# Minibinder design review: a bacterial helix-turn-helix domain-containing protein

Target sequence: MVTYPSGVTDDDRVFKALADPTRRFLLDLLFERDGRTLTELEAEVEMTRFGVMKHLRVLEEAGLVVTRKAGREKLHHLNAVPIRLVHDRWIDKYTERRVSALADLKAELEARHEREHRPGEQGVDQGDPAGGVGRDHQH

Starting binder: SESLSKEELKSELDALIAGAYFYQAIELGLMSREEFDEMFDSLKGETPEEAAEKARKVFEEMLEAQ

Folding the sequences together gives this model.
Amino acid sequence: MVTYPSGVTDDDRVFKALADPTRRFLLDLLFERDGRTLTELEAEVEMTRFGVMKHLRVLEEAGLVVTRKAGREKLHHLNAVPIRLVHDRWIDKYTERRVSALADLKAELEARHEREHRPGEQGVDQGDPAGGVGRDHQH
Amino acid sequence: SESLSKEELKSELDALIAGAYFYQAIELGLMSREEFDEMFDSLKGETPEEAAEKARKVFEEMLEAQ
């Protein structure tokens, strides 16, 4: 069996991680207050500590949750990056223009950095700094 | 002004949740890739919250129709 079929991508991992109501609830908790311990998250769900750990592992493998050490505690944080990138790729390039402007700028800056090692691409004349962009509307 | 608010990020997440229900249907053999693309496109113009709820209902109906 092919270990990397065309249908298994980073997008697939994000969608798979979101296809469970417990994992969606855990993400909602982090939206309300970021930086929670396993014990704090466990207190909000009706399952064993091991069950919560397994859900958090799936979220971490999808990149939706990252952890940081704060003293002896491990804090779980929501990572917006895969949400923005998958959303821009799959949902709406036109309706989400204002919301994705920062993600597009980030991707452009990363691509310009890489393109400085490739001849033939010009980002300089079109690479106005993000700080020059005027105020955007609420979406 | 330019920073992504919690509300905007939640909205983006809700839109992806709509896709997640359809992706789960593909994994279960209830929906083809073509149907997924069509259903996902049909959610344009709805609020992300409405899209996620519609996707949930469609998924549950597919499960019950087994």
């Amino acid at each position: 069996m092919v270990t990397y079929p065309s249908g298994v991508t980073d997008d697939d991992r994000v969608f798979k991680a979101l296809a469970d109501p417990t994992r969606r609830f855990l993400l909602d908790l982090l939206f309300e207050r970021d930086g929670r311990t396993l014990t704090e998250l466990e207190a909000e769900v009706e399952m064993t500590r091991f069950g919560v750990m397994k859900h958090l592992r799936v979220l971490e493998e999808a990149g939706l949750v990252v952890t940081r050490k704060a003293g002896r505690e491990k804090l779980h944080h929501l990572n917006a990056v895969p949400i923005r990138l998958v959303h821009d790729r799959w949902i709406d390039k036109y309706t989400e223009r204002r919301v994705s402007a920062l993600a597009d700028l980030k991707a452009e800056l990363e691509a310009r950095h890489e393109r400085e090692h490739r001849p033939g691409e010009q980002g300089v004349d079109q690479g106005d700094p993000a700080g020059g962009v005027g105020r955007d509307h609420q979406h | 002004s330019e920073s992504l608010s919690k509300e905007e990020l939640k909205s983006e997440l809700d839109a992806l949740i709509a896709g997640a229900y359809f992706y789960q249907a593909i994994e279960l053999g209830l929906m083809s890739r073509e149907e997924f693309d069509e259903m996902f496109d049909s959610l344009k113009g709805e609020t992300p919250e409405e899209a996620a709820e519609k996707a949930r209902k469609v998924f549950e109906e597919m499960l019950e129709a087994q």

All structures and binding outcomes here were predicted by computer, and none was measured.

## Early helix 1 and the N-terminal loop

The first mutant changed binder Leu9, which lay against the target's Phe31, Ala80 and Ile83, to Gly. It ranked far worse than the starting design, which remained the reference. No reliable bound structure emerged. Glycine probably left a hydrophobic patch uncovered, and may also have loosened the helix.

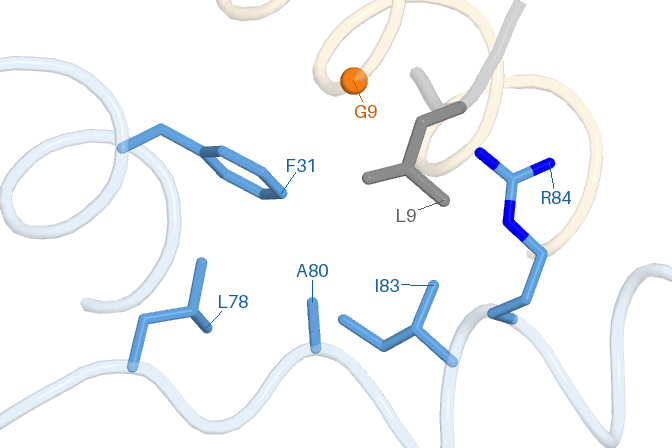
Leu9 to Gly, with the old side chain gray, the new residue orange, and target residues including Phe31, Ala80 and Ile83 blue. Only one of the repeated predictions is pictured each time, with dashes for its possible hydrogen bonds; only those that persist from model to model count as bonds in the text.

Binder Glu12, which touched target His87 and formed a salt bridge with Arg84, was changed to His. The mutant ranked about the same and was not kept. The binder shifted, with His12 touching both residues and hydrogen-bonding to His87, which may have offset the lost salt bridge.

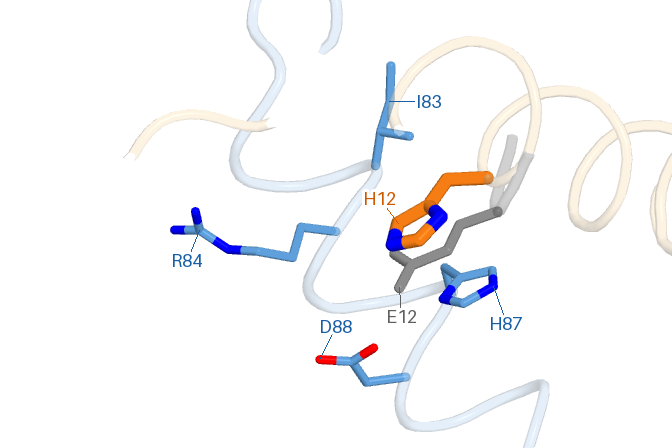
Glu12 to His near target Arg84 and His87, with the old binder overlaid on the new pose.

Glu2 to Asp shortened a binder loop residue that had no lasting contact with the target. Predicted binding was essentially unchanged, and the reference stood. Asp2 found no partner either, so swapping one acid for another probably mattered little.

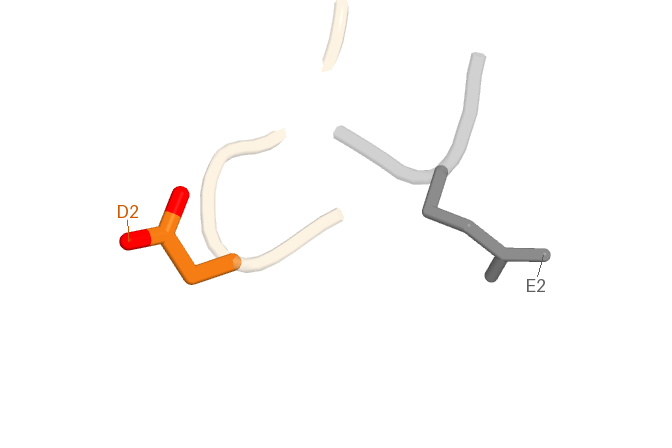
Glu2 to Asp, with the old binder overlaid on the new pose and no target residue near enough to draw.

## The far end of helix 2

Lys44 to Leu and Gly45 to Asp replaced two binder residues that did not consistently reach the target. The pair was predicted to boost binding, and this mutant became the reference. Leu44 met target Tyr94, while Asp45 formed a salt bridge with Arg98. Binder Asp37 also gained a hydrogen bond to Tyr94, and the backbone of binder Asp41 one to Arg98. Helix 2 thus seemed better anchored, though neither mutation was tested alone.

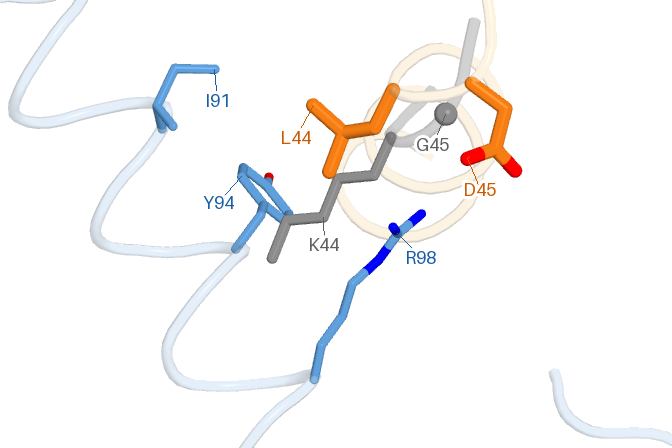
Lys44 to Leu and Gly45 to Asp beside target Ile91, Tyr94 and Arg98.

## The middle of helix 1

The next mutant combined Ala15 to Leu with Leu16 to Trp. Binder Ala15 had grazed target His87 and Trp90, whereas Leu16 sat among Phe15, Leu18, Ile83, Val86, His87 and Trp90 of the target. It ranked far lower and could not be placed with confidence. Tryptophan may have been too bulky for this enclosed site, but Leu15 could share the blame.

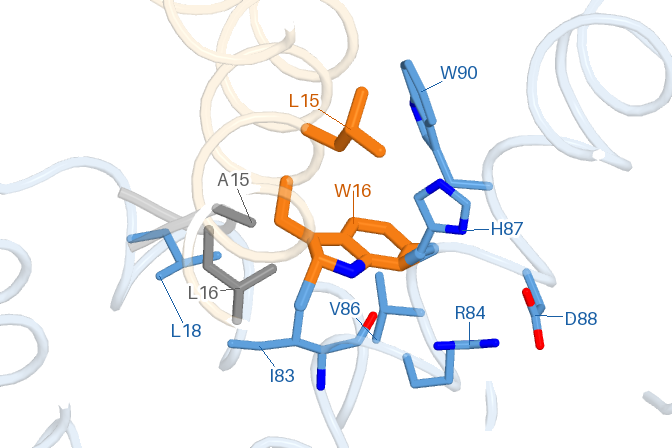
Ala15 to Leu and Leu16 to Trp among target Leu18, Ile83, Val86, His87 and Trp90.

Glu12 to Leu came with Gly19 to Ala. Binder Glu12 contacted target Arg84 and His87 and lay near the like-charged Asp88, while Gly19 only brushed target Phe15 and Trp90. This mutant was predicted to bind far worse. Leu12 kept both neighbors without the salt bridge, and Ala19 pressed against the two aromatic rings. Binder Leu13 lost target Leu18 and Ile83, and Leu16 lost Phe15. The added methyl may have lifted the helix away, or position 12 may need a polar group.

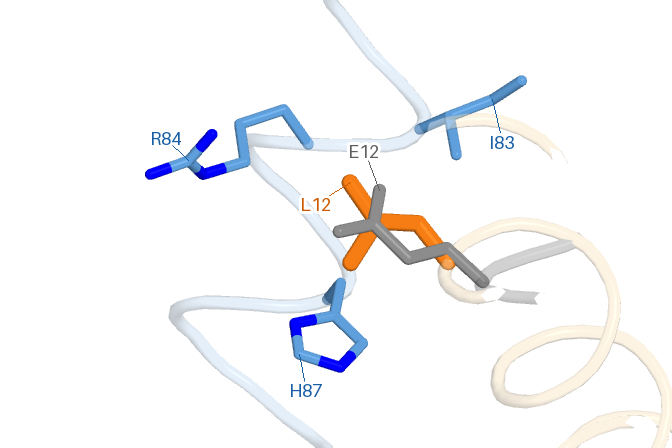
Glu12 to Leu beside target Ile83, Arg84 and His87.

Glu12 to His was then paired with Ala15 to Val, replacing the binder's salt bridge to target Arg84 and its glancing contact with His87 and Trp90. The mutant ranked higher and became the reference. His12 lay against Arg84 and His87, and Val15 met His87 more fully. The backbone of binder Glu2 gained a hydrogen bond to Arg84, and Leu44 reached target Ile91. Since His12 alone had been neutral, valine's extra surface was the likelier cause, although that test used an earlier reference.

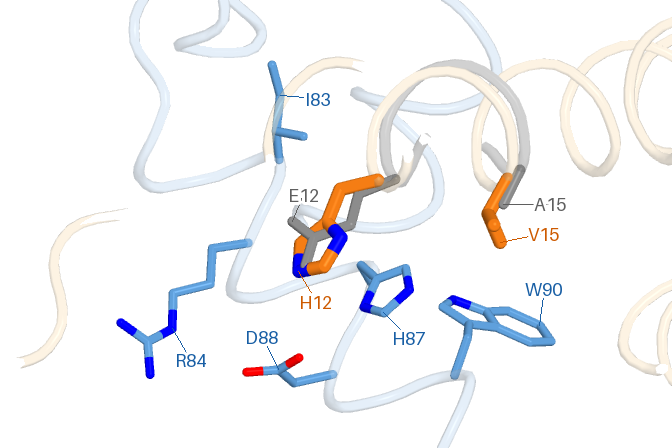
Glu12 to His and Ala15 to Val near target Arg84, His87, Asp88 and Trp90.

## Late helix 1 and the neighboring part of helix 2

Tyr23 to Leu was made together with Asp37 to Met. Binder Tyr23 had covered target Asp12, Phe15 and Lys16, and Asp37 had a salt bridge to Lys93 and a hydrogen bond to Tyr94. The result was expected to be a much weaker binder. Leu23 touched target Phe15 and Trp90, Met37 touched Arg97, and binder Gln24 lost its hold on target Ala19. Losing the broad ring, the acid's polar bonds or both could explain the drop.

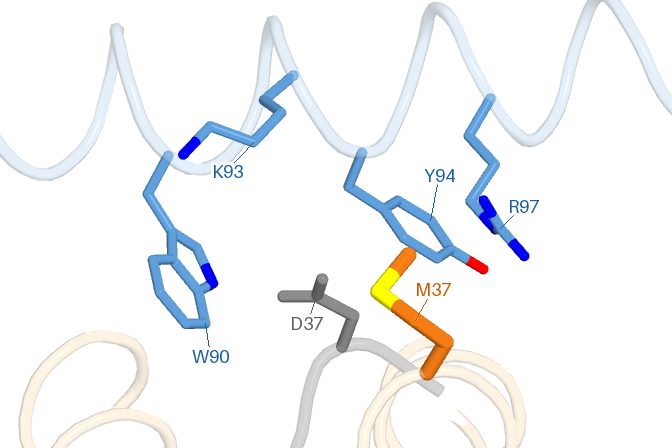
Asp37 to Met with target Trp90, Lys93, Tyr94 and Arg97.

Binder Tyr21 leaned on target Arg24 and hydrogen-bonded to it, while Gln24 bonded to the backbone of target Ala19. Changing Tyr21 to Thr and Gln24 to Lys was predicted to diminish binding sharply. No dependable complex was obtained. Threonine may have been too short, and lysine may have been repelled by Arg24.

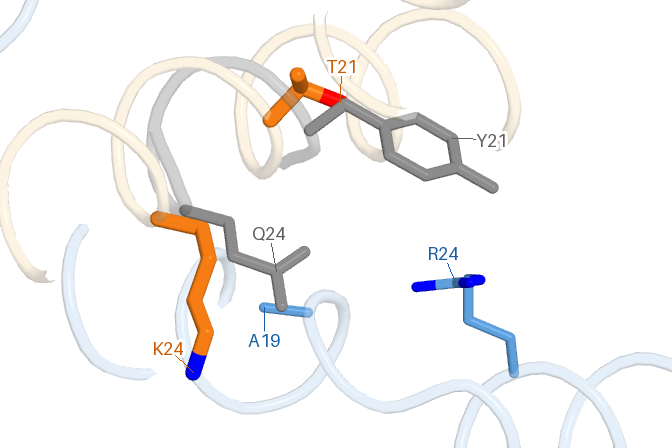
Tyr21 to Thr and Gln24 to Lys near target Ala19 and Arg24.

Tyr23 to Glu and Arg33 to Met replaced the binder ring lying over target Asp12, Phe15 and Lys16, and an arginine that just reached Asp12 and Trp90. This mutant ranked far worse, and its position on the target was uncertain. An acid near Asp12 could be unfavorable, and both Tyr23 mutants gave up the ring, but each also carried a second mutation.

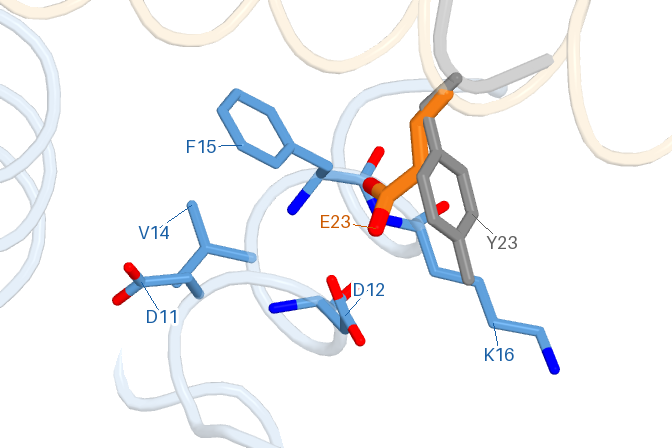
Tyr23 to Glu, overlaid on the earlier pose, near target Asp12, Phe15 and Lys16.

Tyr21 to Asn altered only the binder residue that rested on and hydrogen-bonded to target Arg24. It ranked far lower. Asn21 kept a hydrogen bond but lost the close packing, suggesting that the ring's contact with arginine mattered more. Binder Gln24 also lost its bond to target Ala19, and Asp37 its salt bridge to Lys93.

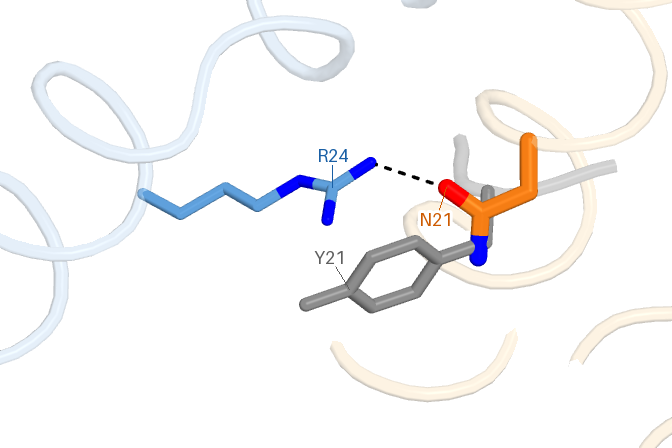
Tyr21 to Asn beside target Arg24.

## The central interface and its helix 2 flank

Binder His12, lying against target Arg84 and His87, was changed to Thr. The mutant was predicted to bind much worse. Thr12 touched Ile83 and His87 but no longer Arg84, and binder Leu13 and Leu16 lost target Leu18 and Phe15, respectively, despite gaining other neighbors. A short, beta-branched residue here may have seated the helix less well.

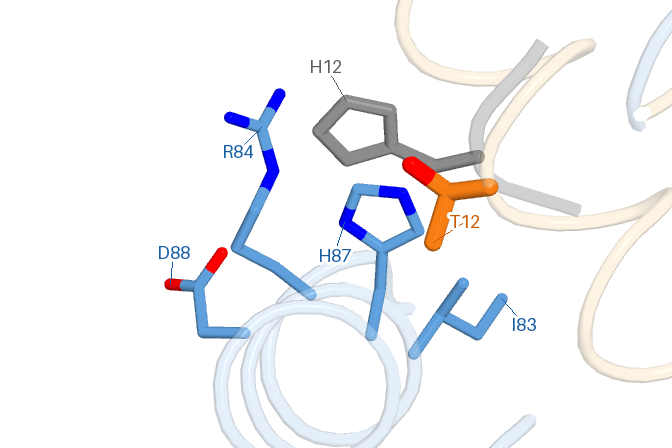
His12 to Thr with target Ile83, Arg84, His87 and Asp88.

Leu16 to His was combined with Asp45 to His. Binder Leu16 had nestled among target Phe15, Leu18, Ile83, Val86 and His87, and Asp45 had paired with Arg98. The mutant ranked far worse and yielded no trustworthy bound structure. Burying a polar ring and removing a salt bridge were both plausible costs.

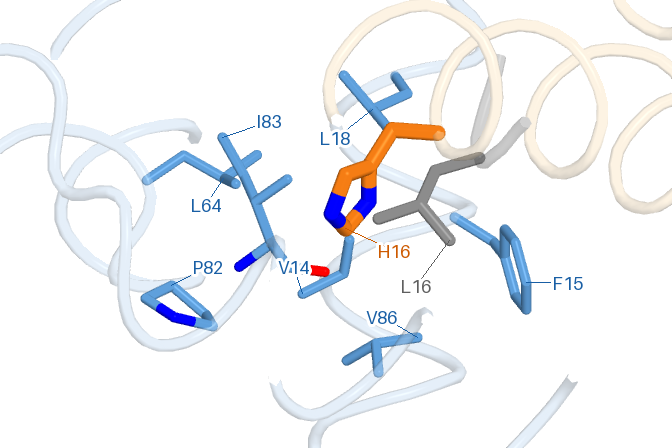
Leu16 to His, overlaid on the earlier pose, among target Phe15, Leu18, Ile83 and Val86.

Val15 to Ala and Leu44 to Lys restored two starting residues. Binder Val15 had touched target His87, and Leu44 had touched Ile91 and Tyr94. Together the reversions were predicted to diminish binding greatly. Ala15 hardly reached His87, Lys44 had no regular partner, and helix 2 lost hydrogen bonds to Tyr94 and Arg98. This suggested that the hydrophobic contacts were useful, without separating their contributions.

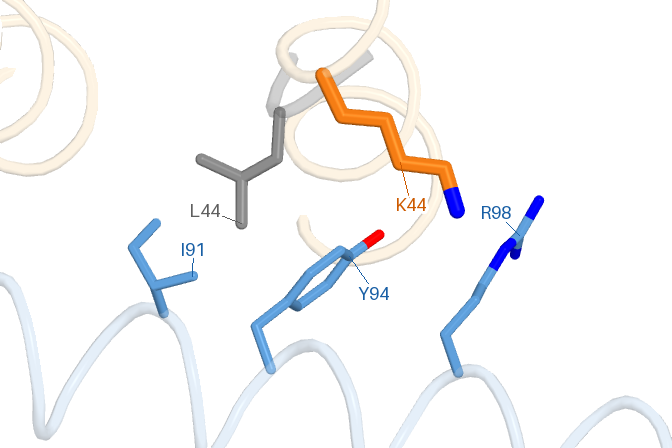
Leu44 to Lys near target Ile91, Tyr94 and Arg98.

Leu16 to Trp was paired this time with Gln24 to Leu, replacing the binder's occupant of the hydrophobic pocket and its hydrogen bond to target Ala19. A far weaker binder was predicted, with no convincing placement. Crowding by tryptophan would fit both Trp16 mutants, though leucine's side chain also cannot supply the lost hydrogen bond.

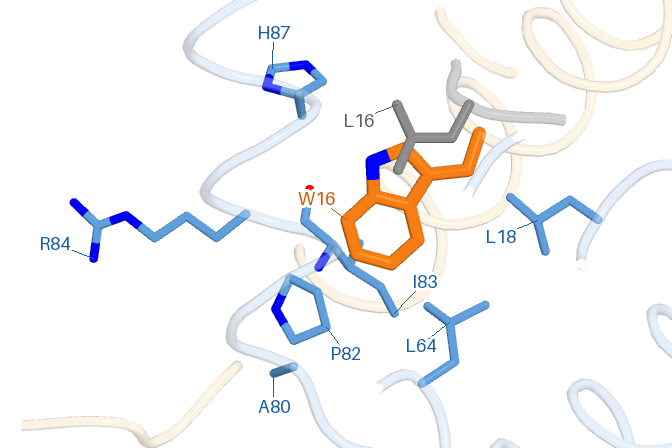
Leu16 to Trp, overlaid on the earlier pose, near target Leu18, Leu64, Ile83 and His87.

Leu16 to Val, made alone, shortened the binder side chain that contacted target Phe15, Leu18, Ile83, Val86 and His87. It ranked better and became the reference. Val16 touched only Ile83 and Val86. Elsewhere, binder Lys6 gained a hydrogen bond to the backbone of target Glu32, Phe36 reached target Phe15, and Leu13 lost target Leu18. Binder Gln24 gave up its bond to Ala19 and replaced Tyr21 as the hydrogen-bond partner of target Arg24. The local contacts did not explain the gain, but a smaller nonpolar residue may have let the whole binder settle more favorably.

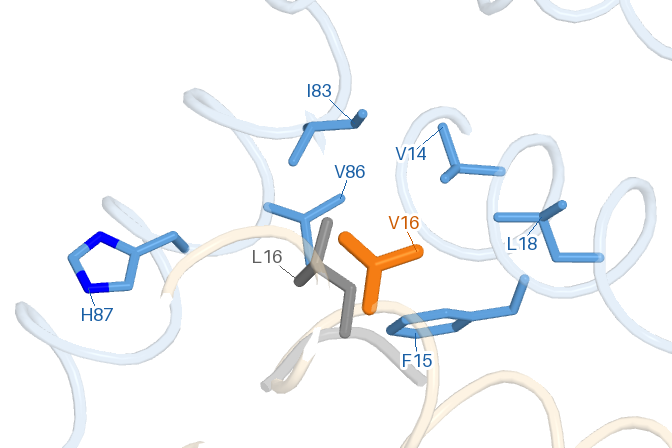
Leu16 to Val among target Phe15, Leu18, Ile83, Val86 and His87.

## The interface as a whole

That mutant was the best design overall and ranked far better than the start. It carried Glu12 to His, Ala15 to Val, Leu16 to Val, Lys44 to Leu and Gly45 to Asp.

Final binder: SESLSKEELKSHLDVVIAGAYFYQAIELGLMSREEFDEMFDSLLDETPEEAAEKARKVFEEMLEAQ

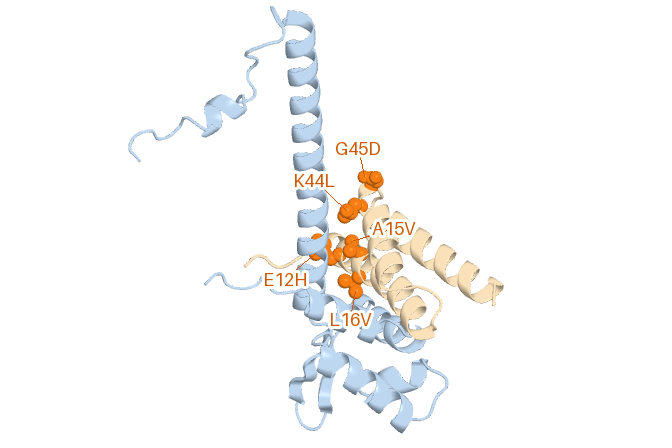
The final complex, with the target pale blue, the binder pale orange, and side chains that differ from the start as orange spheres.

Along binder helix 1, the predictions favored modest hydrophobic side chains: Leu9 against target Phe31, Ala80 and Ile83, Val15 against His87 and Trp90, and Val16 against Ile83 and Val86. Position 12 suited His or Glu, polar residues that reached both Arg84 and His87. Tyrosine was preferred at position 21, against target Arg24, and probably at 23, over Asp12, Phe15 and Lys16. Gln24 supplied a hydrogen bond nearby.

On helix 2, the predictions favored Leu44 with Asp45. In the final complex Leu44 lay against target Trp90, Lys93 and Tyr94, while Asp45 no longer made a steady contact and binder Asp41 paired with target Arg97.

The clearest changes to avoid were Gly at position 9, Thr at 12 and Asn at 21. Trp or His at 16, and replacements of Tyr23 or Gln24, also appeared unfavorable, though that evidence came only from double mutants.